# Fitting a nanobody to a VapC toxin

A surface that mixes exposed backbone with hydrophobic side chains poses a double problem. The backbone needs hydrogen-bond partners at the right distance and angle to replace water, while the greasy patches need something shaped to cover them. Our site, on a VapC family toxin from a type II toxin-antitoxin system of Acidobacteriota, has both features.

The target sequence: MKFLVDTHVFLWAILTPERFTDRVRDIFLDKRVELVVSIATPWEIAIKTGIGKLKNGAVILNAFESRLASGGYSLLGLSVEHAIASGLLPRHHKDPFDRLLIAQALDLNVPILSSDDVFDRYGVARIW

The starting binder, a 112-residue nanobody: EVQLVESGGGLVQAGGSLRLSCVASGIILGQQQMAWYRQPPGNERDWVATIHDEYINYADSVKGRFTVSRDNAKNTLYLQMNSLEPEDTATYYCWDGKRAIWGQGTLVTVSS

No experiment stands behind these structures or binding outcomes; all are predictions. Numbering runs sequentially along each chain and follows no antibody scheme.

In each round, a script edits the best design so far, called the template. Edited residues always belong to the binder, mostly in its loops CDR1, CDR2 and CDR3, and the residues they touch belong to the target.

## Round 1

The edits are glutamine 33 to methionine, asparagine 57 to aspartate, glycine 97 to serine and lysine 98 to glutamine. Gln33, Asn57 and Lys98 hydrogen-bond to the target backbone at Ala125, Arg126 and Asp107 respectively, while Gly97 grazes Leu106.

Against the template, this variant loses heavily on predicted affinity. No reliable binding pose emerges. Methionine and aspartate side chains cannot donate hydrogen bonds as the original amides can, which may contribute.

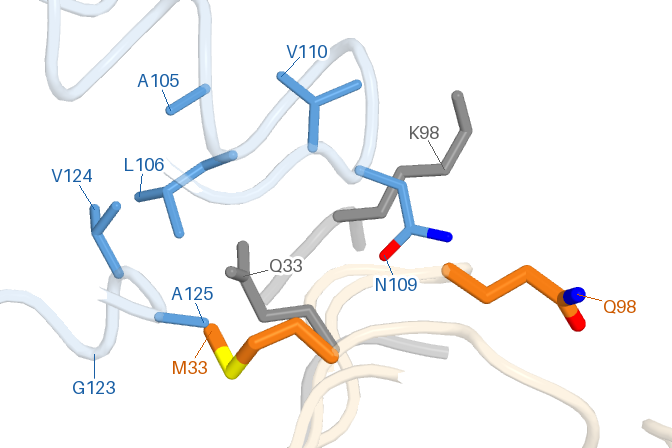
Glutamine 33 to methionine and lysine 98 to glutamine are overlaid on the template's pose near target Leu106, Asn109 and Ala125, with old side chains gray, new ones orange and target residues blue. These views use one predicted model apiece and draw its polar contacts as dashes; only those that persist from model to model count as bonds in the text.

## Round 2

This round changes threonine 50 to serine and glycine 97 to lysine. Thr50 rests against target Gly123 and Ala125, and Gly97 sits beside Leu106.

The pair is predicted to destabilize the complex severely, and the binder cannot be placed with confidence. Serine gives up a packing methyl group, while lysine may need more room than position 97 offers.

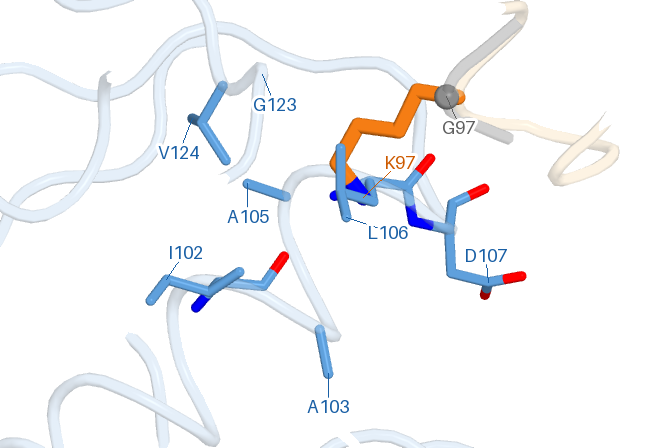
Glycine 97 to lysine is overlaid on the template's pose near target Leu106 and Asp107.

## Round 3

Next come asparagine 57 to serine and glycine 97 to glutamine. Asn57 bonds to the backbone of target Arg126, and Gly97 lightly touches Leu106.

The computed verdict is a badly impaired binder, with no dependable pose. Serine may be too short to reach the backbone, or glutamine too bulky to replace glycine.

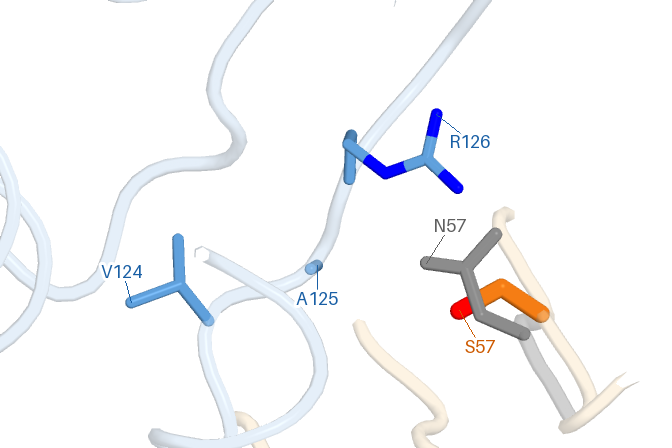
Asparagine 57 to serine is shown beside target Val124, Ala125 and Arg126.

## Round 4

The edits are glutamine 31 to glutamate and threonine 50 to methionine. Gln31 uses its own backbone to hydrogen-bond with target Asn109, and Thr50 covers Gly123 and Ala125.

Grafting these onto the template greatly loosens its modelled grip, leaving the new contacts uncertain. Glutamate retains the same backbone groups, so suspicion falls on its charge or on methionine's length.

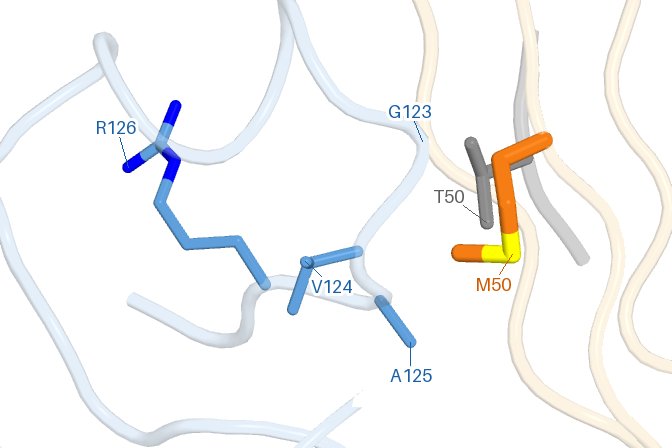
Threonine 50 to methionine is shown beside target Gly123 through Arg126.

## Round 5

Here we change glycine 30 to arginine, glutamine 31 to threonine, glutamine 32 to arginine and histidine 52 to isoleucine. Gly30 has no lasting contact, Gln31 bonds to target Asn109, and Gln32 brushes it. His52 hydrogen-bonds to the Asn109 backbone and lies against Asn109, Val110 and Pro111.

With these in place, the binder is expected to bind about as well as before, and the template stays. Thr31 keeps the backbone bond, and the arginines add no contacts. Ile52 loses histidine's hydrogen bond but extends its packing to Ala125, possibly an even trade.

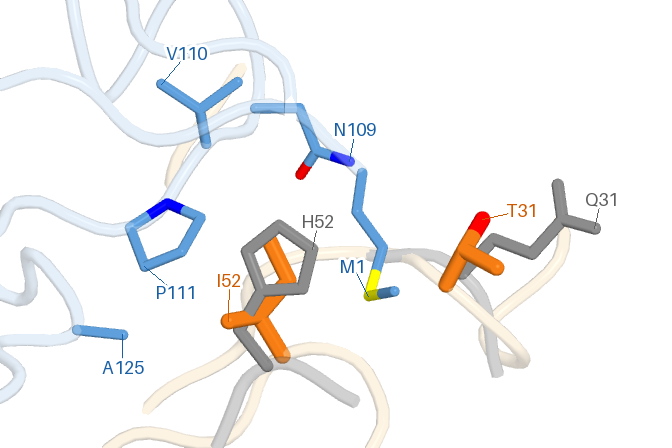
Histidine 52 to isoleucine and glutamine 31 to threonine are shown with target Asn109, Val110, Pro111 and Ala125.

## Round 6

The edits are tyrosine 55 to phenylalanine and asparagine 57 to glutamine. Tyr55 lies on a hydrophobic patch of target Met1, Phe3 and Ile127, while Asn57 bonds to the Arg126 backbone.

The variant falls far behind the template on predicted affinity and has no trustworthy pose. Both edits look mild, but glutamine's extra carbon could move the amide out of hydrogen-bonding position.

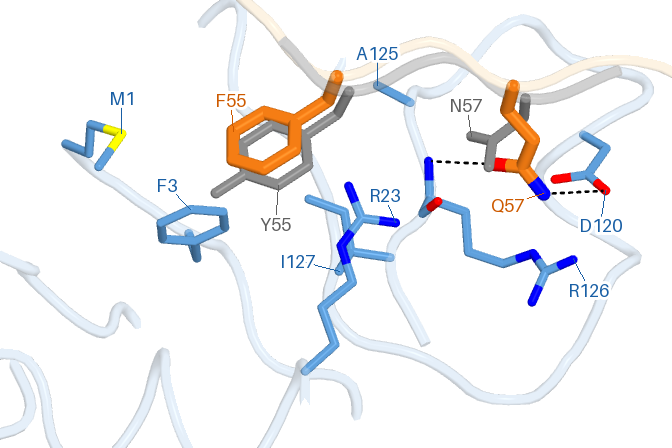
Tyrosine 55 to phenylalanine and asparagine 57 to glutamine are shown with target Phe3, Arg126 and Ile127.

## Round 7

This round takes glycine 30 to isoleucine, glutamine 31 to asparagine, glutamine 32 to arginine and histidine 52 to serine. Gly30 has no steady partner, both glutamines meet target Asn109, and His52 spans Asn109 through Pro111.

The set is predicted to destabilize the complex. CDR1's contacts persist, but Ser52 only skims Pro111 and Ala125. Binder Tyr55 also loses its packing with target Met1, as does binder Trp95 with target Tyr122. Serine probably leaves too much space unfilled.

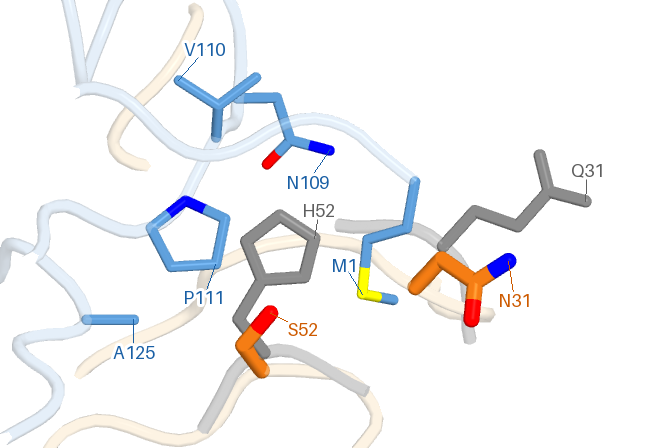
Histidine 52 to serine and glutamine 31 to asparagine are shown with target Asn109, Pro111 and Ala125.

## Round 8

Now we change threonine 50 to tyrosine and tyrosine 55 to lysine. Thr50 touches target Gly123 and Ala125, and Tyr55 covers the patch around Phe3.

The predicted verdict is a severely impaired binder whose placement is unresolved. A large ring may crowd position 50, and a charged lysine seems a poor cover for hydrophobic side chains.

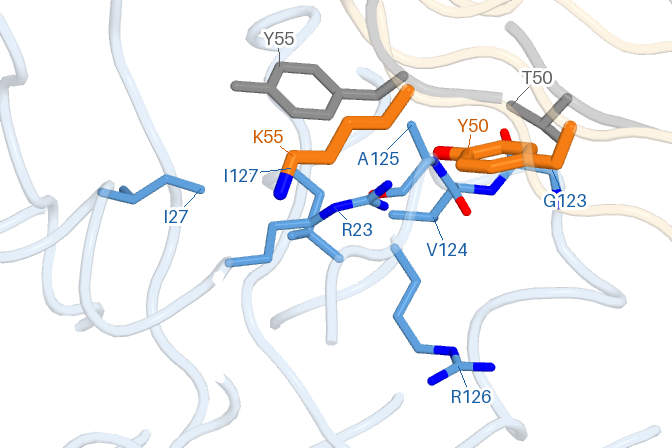
Threonine 50 to tyrosine and tyrosine 55 to lysine are overlaid on the template's pose near target Gly123, Ala125 and Ile127.

## Round 9

The edits are tyrosine 55 to leucine, asparagine 57 to phenylalanine, glycine 97 to leucine and lysine 98 to arginine. In order, the old residues meet the target's Phe3 patch, Arg126, Leu106 and Asp107.

Adding these to the template sharply weakens its predicted hold. Without a credible pose, the cause is open, though phenylalanine cannot reproduce the side-chain hydrogen bond of Asn57.

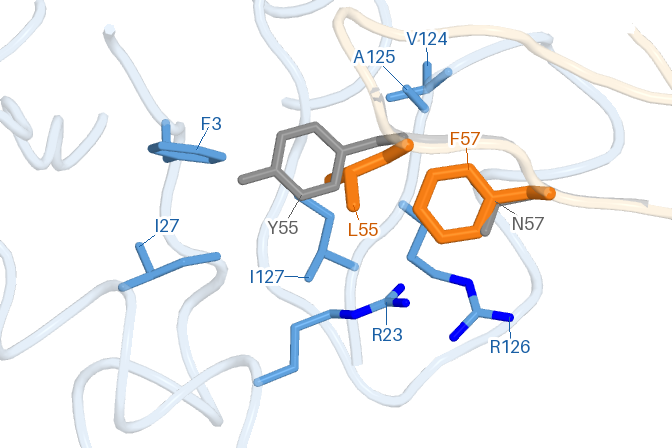
Tyrosine 55 to leucine and asparagine 57 to phenylalanine are overlaid on the template's pose near target Phe3, Arg126 and Ile127.

## Round 10

Next are glutamine 31 to proline and asparagine 57 to leucine. The old residues hydrogen-bond to target Asn109 and Arg126 respectively.

With this pair, the binder is expected to bind far worse, and no clear pose is found. Leucine resembles asparagine in size but lacks its polar groups, and proline could distort CDR1.

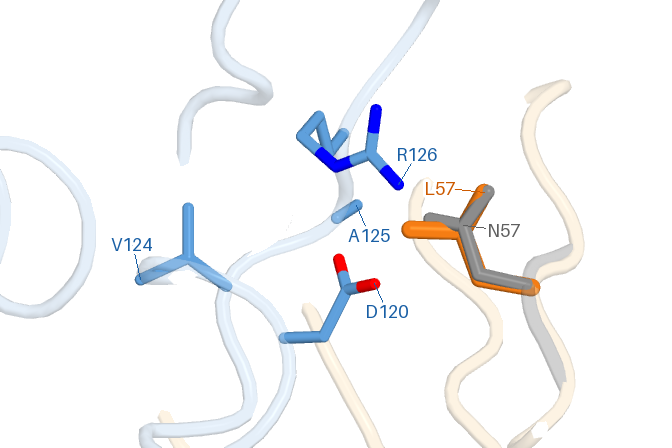
Asparagine 57 to leucine is overlaid on the template's pose near target Ala125 and Arg126.

## Round 11

The edits are aspartate 53 to serine and tyrosine 55 to tryptophan. Both old residues lean on target Met1, and Tyr55 also meets Phe3 and Ile127.

The variant roughly ties on predicted affinity, so the template stays. Ser53 only grazes Met1. Trp55 leaves Met1, keeps Phe3 and Ile127, and reaches Arg23 and Ile27. The patch apparently accepts a larger ring, whose new contacts may offset those lost.

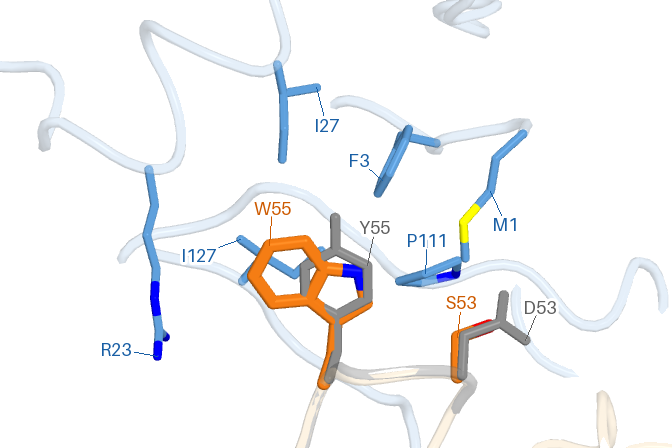
Tyrosine 55 to tryptophan and aspartate 53 to serine are shown with target Met1, Phe3, Arg23, Ile27 and Ile127.

## Round 12

This round changes glutamine 32 to arginine, glutamine 33 to threonine, aspartate 53 to asparagine and tyrosine 55 to phenylalanine. Gln32 brushes target Asn109, Gln33 bonds to Asn109 and the Ala125 backbone, Asp53 touches Met1, and Tyr55 covers the Phe3 patch.

The computed outcome is a strongly destabilized complex with no settled geometry. Short, branched threonine may fail to reach the target backbone, though the other edits could contribute.

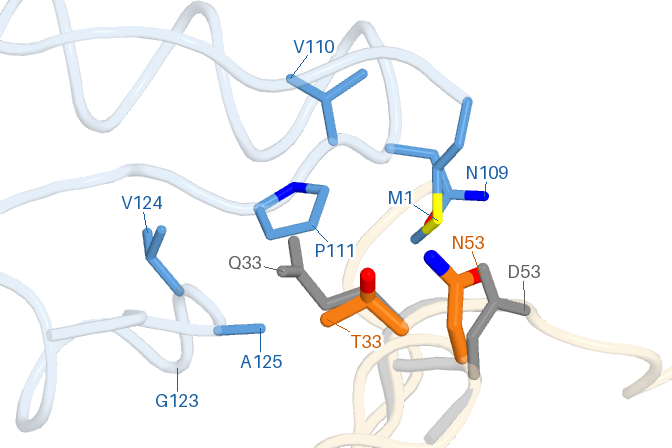
Glutamine 33 to threonine and aspartate 53 to asparagine are overlaid on the template's pose near target Met1, Asn109 and Ala125.

## Round 13

Here the edits are tyrosine 55 to asparagine and glycine 97 to serine. Tyr55 contacts target Met1, Phe3 and Ile127, while Gly97 just reaches Leu106.

The modelled verdict is a greatly impaired binder, with contacts too uncertain to read. Small, polar asparagine probably covers the patch poorly, and even serine may crowd position 97.

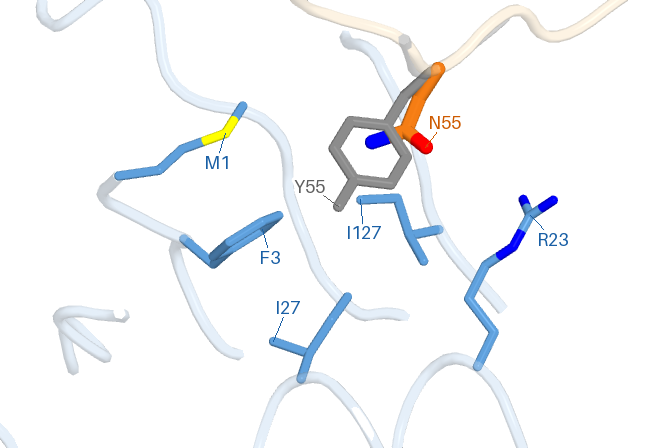
Tyrosine 55 to asparagine is overlaid on the template's pose near target Met1, Phe3 and Ile127.

## Round 14

We change threonine 50 to arginine, tyrosine 55 to histidine, tryptophan 95 to phenylalanine and glycine 97 to alanine. Trp95 rests on target Leu106, Tyr122 and Gly123. Thr50 also meets Gly123, Gly97 skims Leu106, and Tyr55 covers the Phe3 patch.

Grafting this set onto the template drastically loosens its predicted grip, and no convincing pose remains. Crowding by arginine and reduced coverage from the smaller rings are both plausible causes.

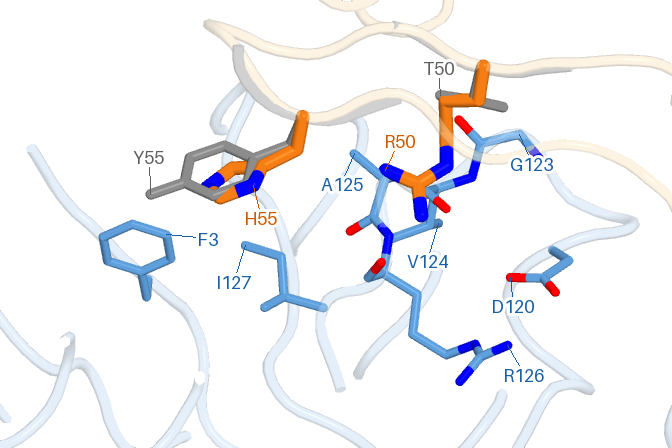
Threonine 50 to arginine and tyrosine 55 to histidine are overlaid on the template's pose near target Phe3, Gly123 and Ala125.

## Round 15

The edits are histidine 52 to tryptophan and tyrosine 55 to methionine. His52 lies along target Asn109 through Pro111, and Tyr55 against Met1, Phe3 and Ile127.

With both in place, the binder is expected to bind much worse. Its pose is uncertain, but tryptophan may overfill position 52, and flexible methionine may substitute poorly for a flat ring.

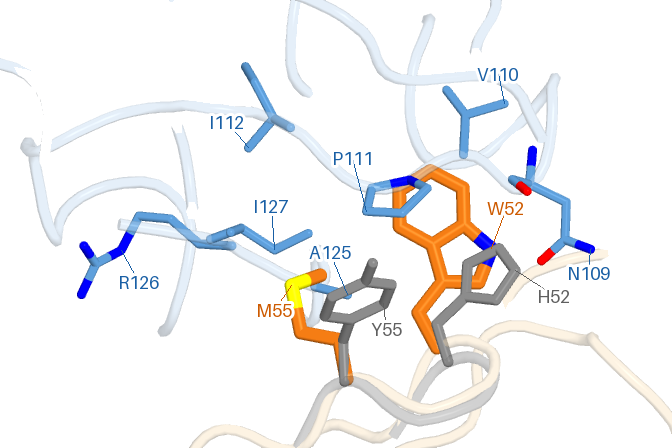
Histidine 52 to tryptophan and tyrosine 55 to methionine are overlaid on the template's pose near target Asn109, Pro111 and Ile127.

## Round 16

This round takes glycine 30 to glutamate, glutamine 32 to arginine, glutamine 33 to asparagine and tyrosine 55 to phenylalanine. Gly30 has no steady partner, and Gln32 brushes target Asn109. Gln33 bonds to Asn109 and the Ala125 backbone while resting against Val124 and Ala125. Tyr55 covers Met1, Phe3 and Ile127.

Against the template, the variant wins on predicted affinity, and all four edits carry forward.

Asn33 gives up glutamine's packing, keeps its hydrogen bonds and adds a bond to the Gly123 backbone. Phe55 holds Phe3 and Ile127 while exchanging Met1 for Arg23 and Pro111. Glu30 and Arg32 gain no contacts. The shorter amide may match the target backbone better, although no edit is tested alone. Arg32 and Phe55 also appear in round 12, so they do not guarantee a gain.

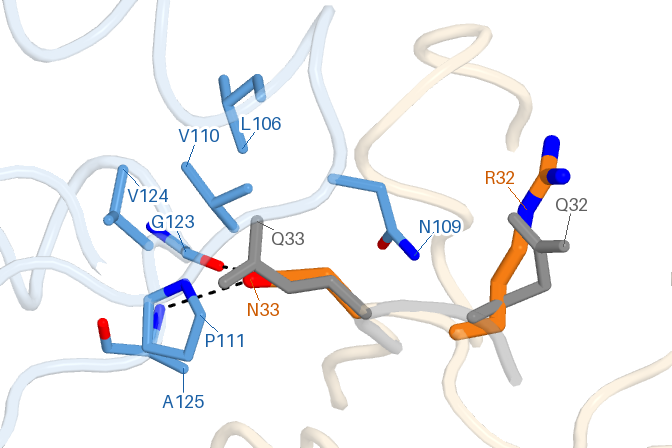
Glutamine 33 to asparagine and glutamine 32 to arginine are shown with target Asn109, Gly123 and Ala125.

## Round 17

The edits are glutamine 31 to asparagine, asparagine 33 to glutamine, histidine 52 to serine and phenylalanine 55 to tyrosine. Gln31, Asn33 and His52 all bond to target Asn109. Asn33 also bonds to Gly123 and Ala125, His52 covers Val110, Pro111 and Ala125, and Phe55 occupies the Phe3 patch.

The set is predicted to destabilize the complex greatly. Asn31 keeps its bond, but Gln33 loses the one to Gly123, Ser52 makes only glancing contact, and Tyr55 retains just Phe3 and Ile127. Binder Thr50 gains a bond to the target's Gly123 backbone, apparently too little compensation. As in round 7, an underfilled position 52 is a likely contributor.

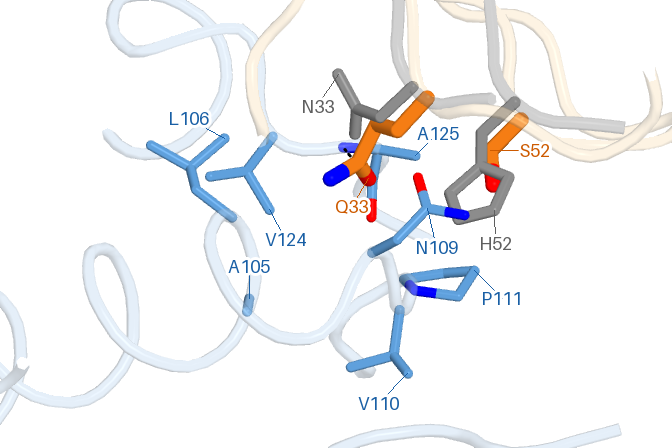
Asparagine 33 to glutamine and histidine 52 to serine are shown with target Asn109, Pro111 and Ala125.

## Round 18

Next come arginine 32 to phenylalanine, asparagine 33 to glutamine, threonine 50 to asparagine and glutamate 54 to arginine. Arg32 grazes target Asn109 and Glu54 grazes Arg23, while Asn33 and Thr50 both engage Gly123 and Ala125.

The computed verdict is a heavily impaired binder that lacks a reliable pose. Changing both partners of Gly123 may spoil the fit, and binder Arg54 could repel target Arg23.

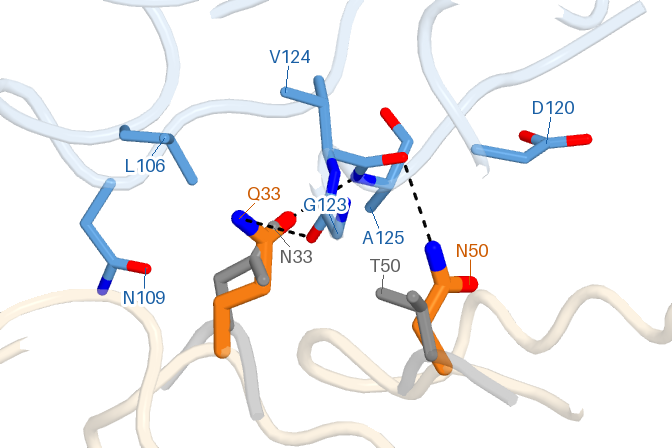
Asparagine 33 to glutamine and threonine 50 to asparagine are shown with target Gly123, Val124 and Ala125.

## Round 19

The edits are glutamine 31 to glycine and histidine 52 to leucine. Both old residues hydrogen-bond to target Asn109, and His52 lies against Asn109, Val110, Pro111 and Ala125.

Grafting the pair onto the template improves its predicted grip, and both edits are kept.

Gly31 now only brushes Asn109, and Leu52 preserves histidine's packing without its hydrogen bond. Elsewhere, binder Thr50 gains a bond to the target's Gly123 backbone and binder Lys98 forms a salt bridge with target Asp107, while Phe55 loses target Arg23. Leucine may suit this largely nonpolar spot, and glycine may let the loop settle, but their effects cannot be separated.

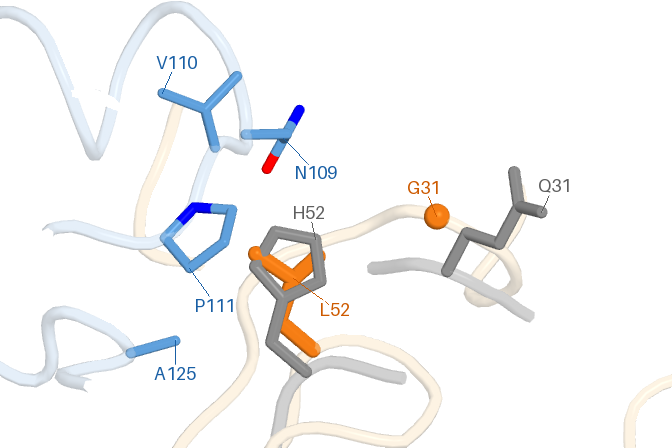
Histidine 52 to leucine and glutamine 31 to glycine are shown with target Asn109, Val110, Pro111 and Ala125.

## The resulting design

The best design overall comes from round 19: EVQLVESGGGLVQAGGSLRLSCVASGIILEGRNMAWYRQPPGNERDWVATILDEFINYADSVKGRFTVSRDNAKNTLYLQMNSLEPEDTATYYCWDGKRAIWGQGTLVTVSS

It carries Glu30, Arg32, Asn33 and Phe55 from round 16, plus Gly31 and Leu52. It is predicted to bind far better than the start, and its interface is modelled with confidence.

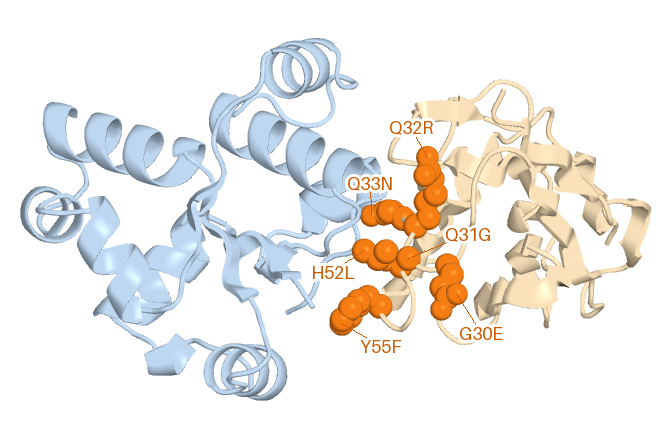
The whole final complex shows the target in pale blue and the binder in pale orange, with side chains that differ from the start as orange spheres.

## What this target wants

The predictions favor compact polar side chains facing the target's exposed backbone: binder Asn33 at target Gly123 and Ala125, Thr50 at Gly123, and Asn57 at Arg126. The binder's unedited framework joins in, with Tyr37 bonding to the backbone of target Arg121 and Gly123, and Trp47 to that of Asp120.

Around those bonds, they favor well-sized hydrophobic groups. Binder position 52 suits a medium side chain such as leucine against target Val110 and Pro111. Position 55 suits an aromatic ring, with phenylalanine covering target Met1, Phe3, Pro111 and Ile127 in the final model. Binder Trp95 covers target Leu106 and Tyr122, while Lys98 supplies a positive charge for target Asp107.

The predictions disfavor serine or tryptophan at binder position 52 and nonaromatic residues at 55. Every variant that replaces binder Thr50, Asn57 or Gly97 also fares far worse. Those edits always come with others, so individual blame is uncertain, but the predictions favor leaving all three residues in place.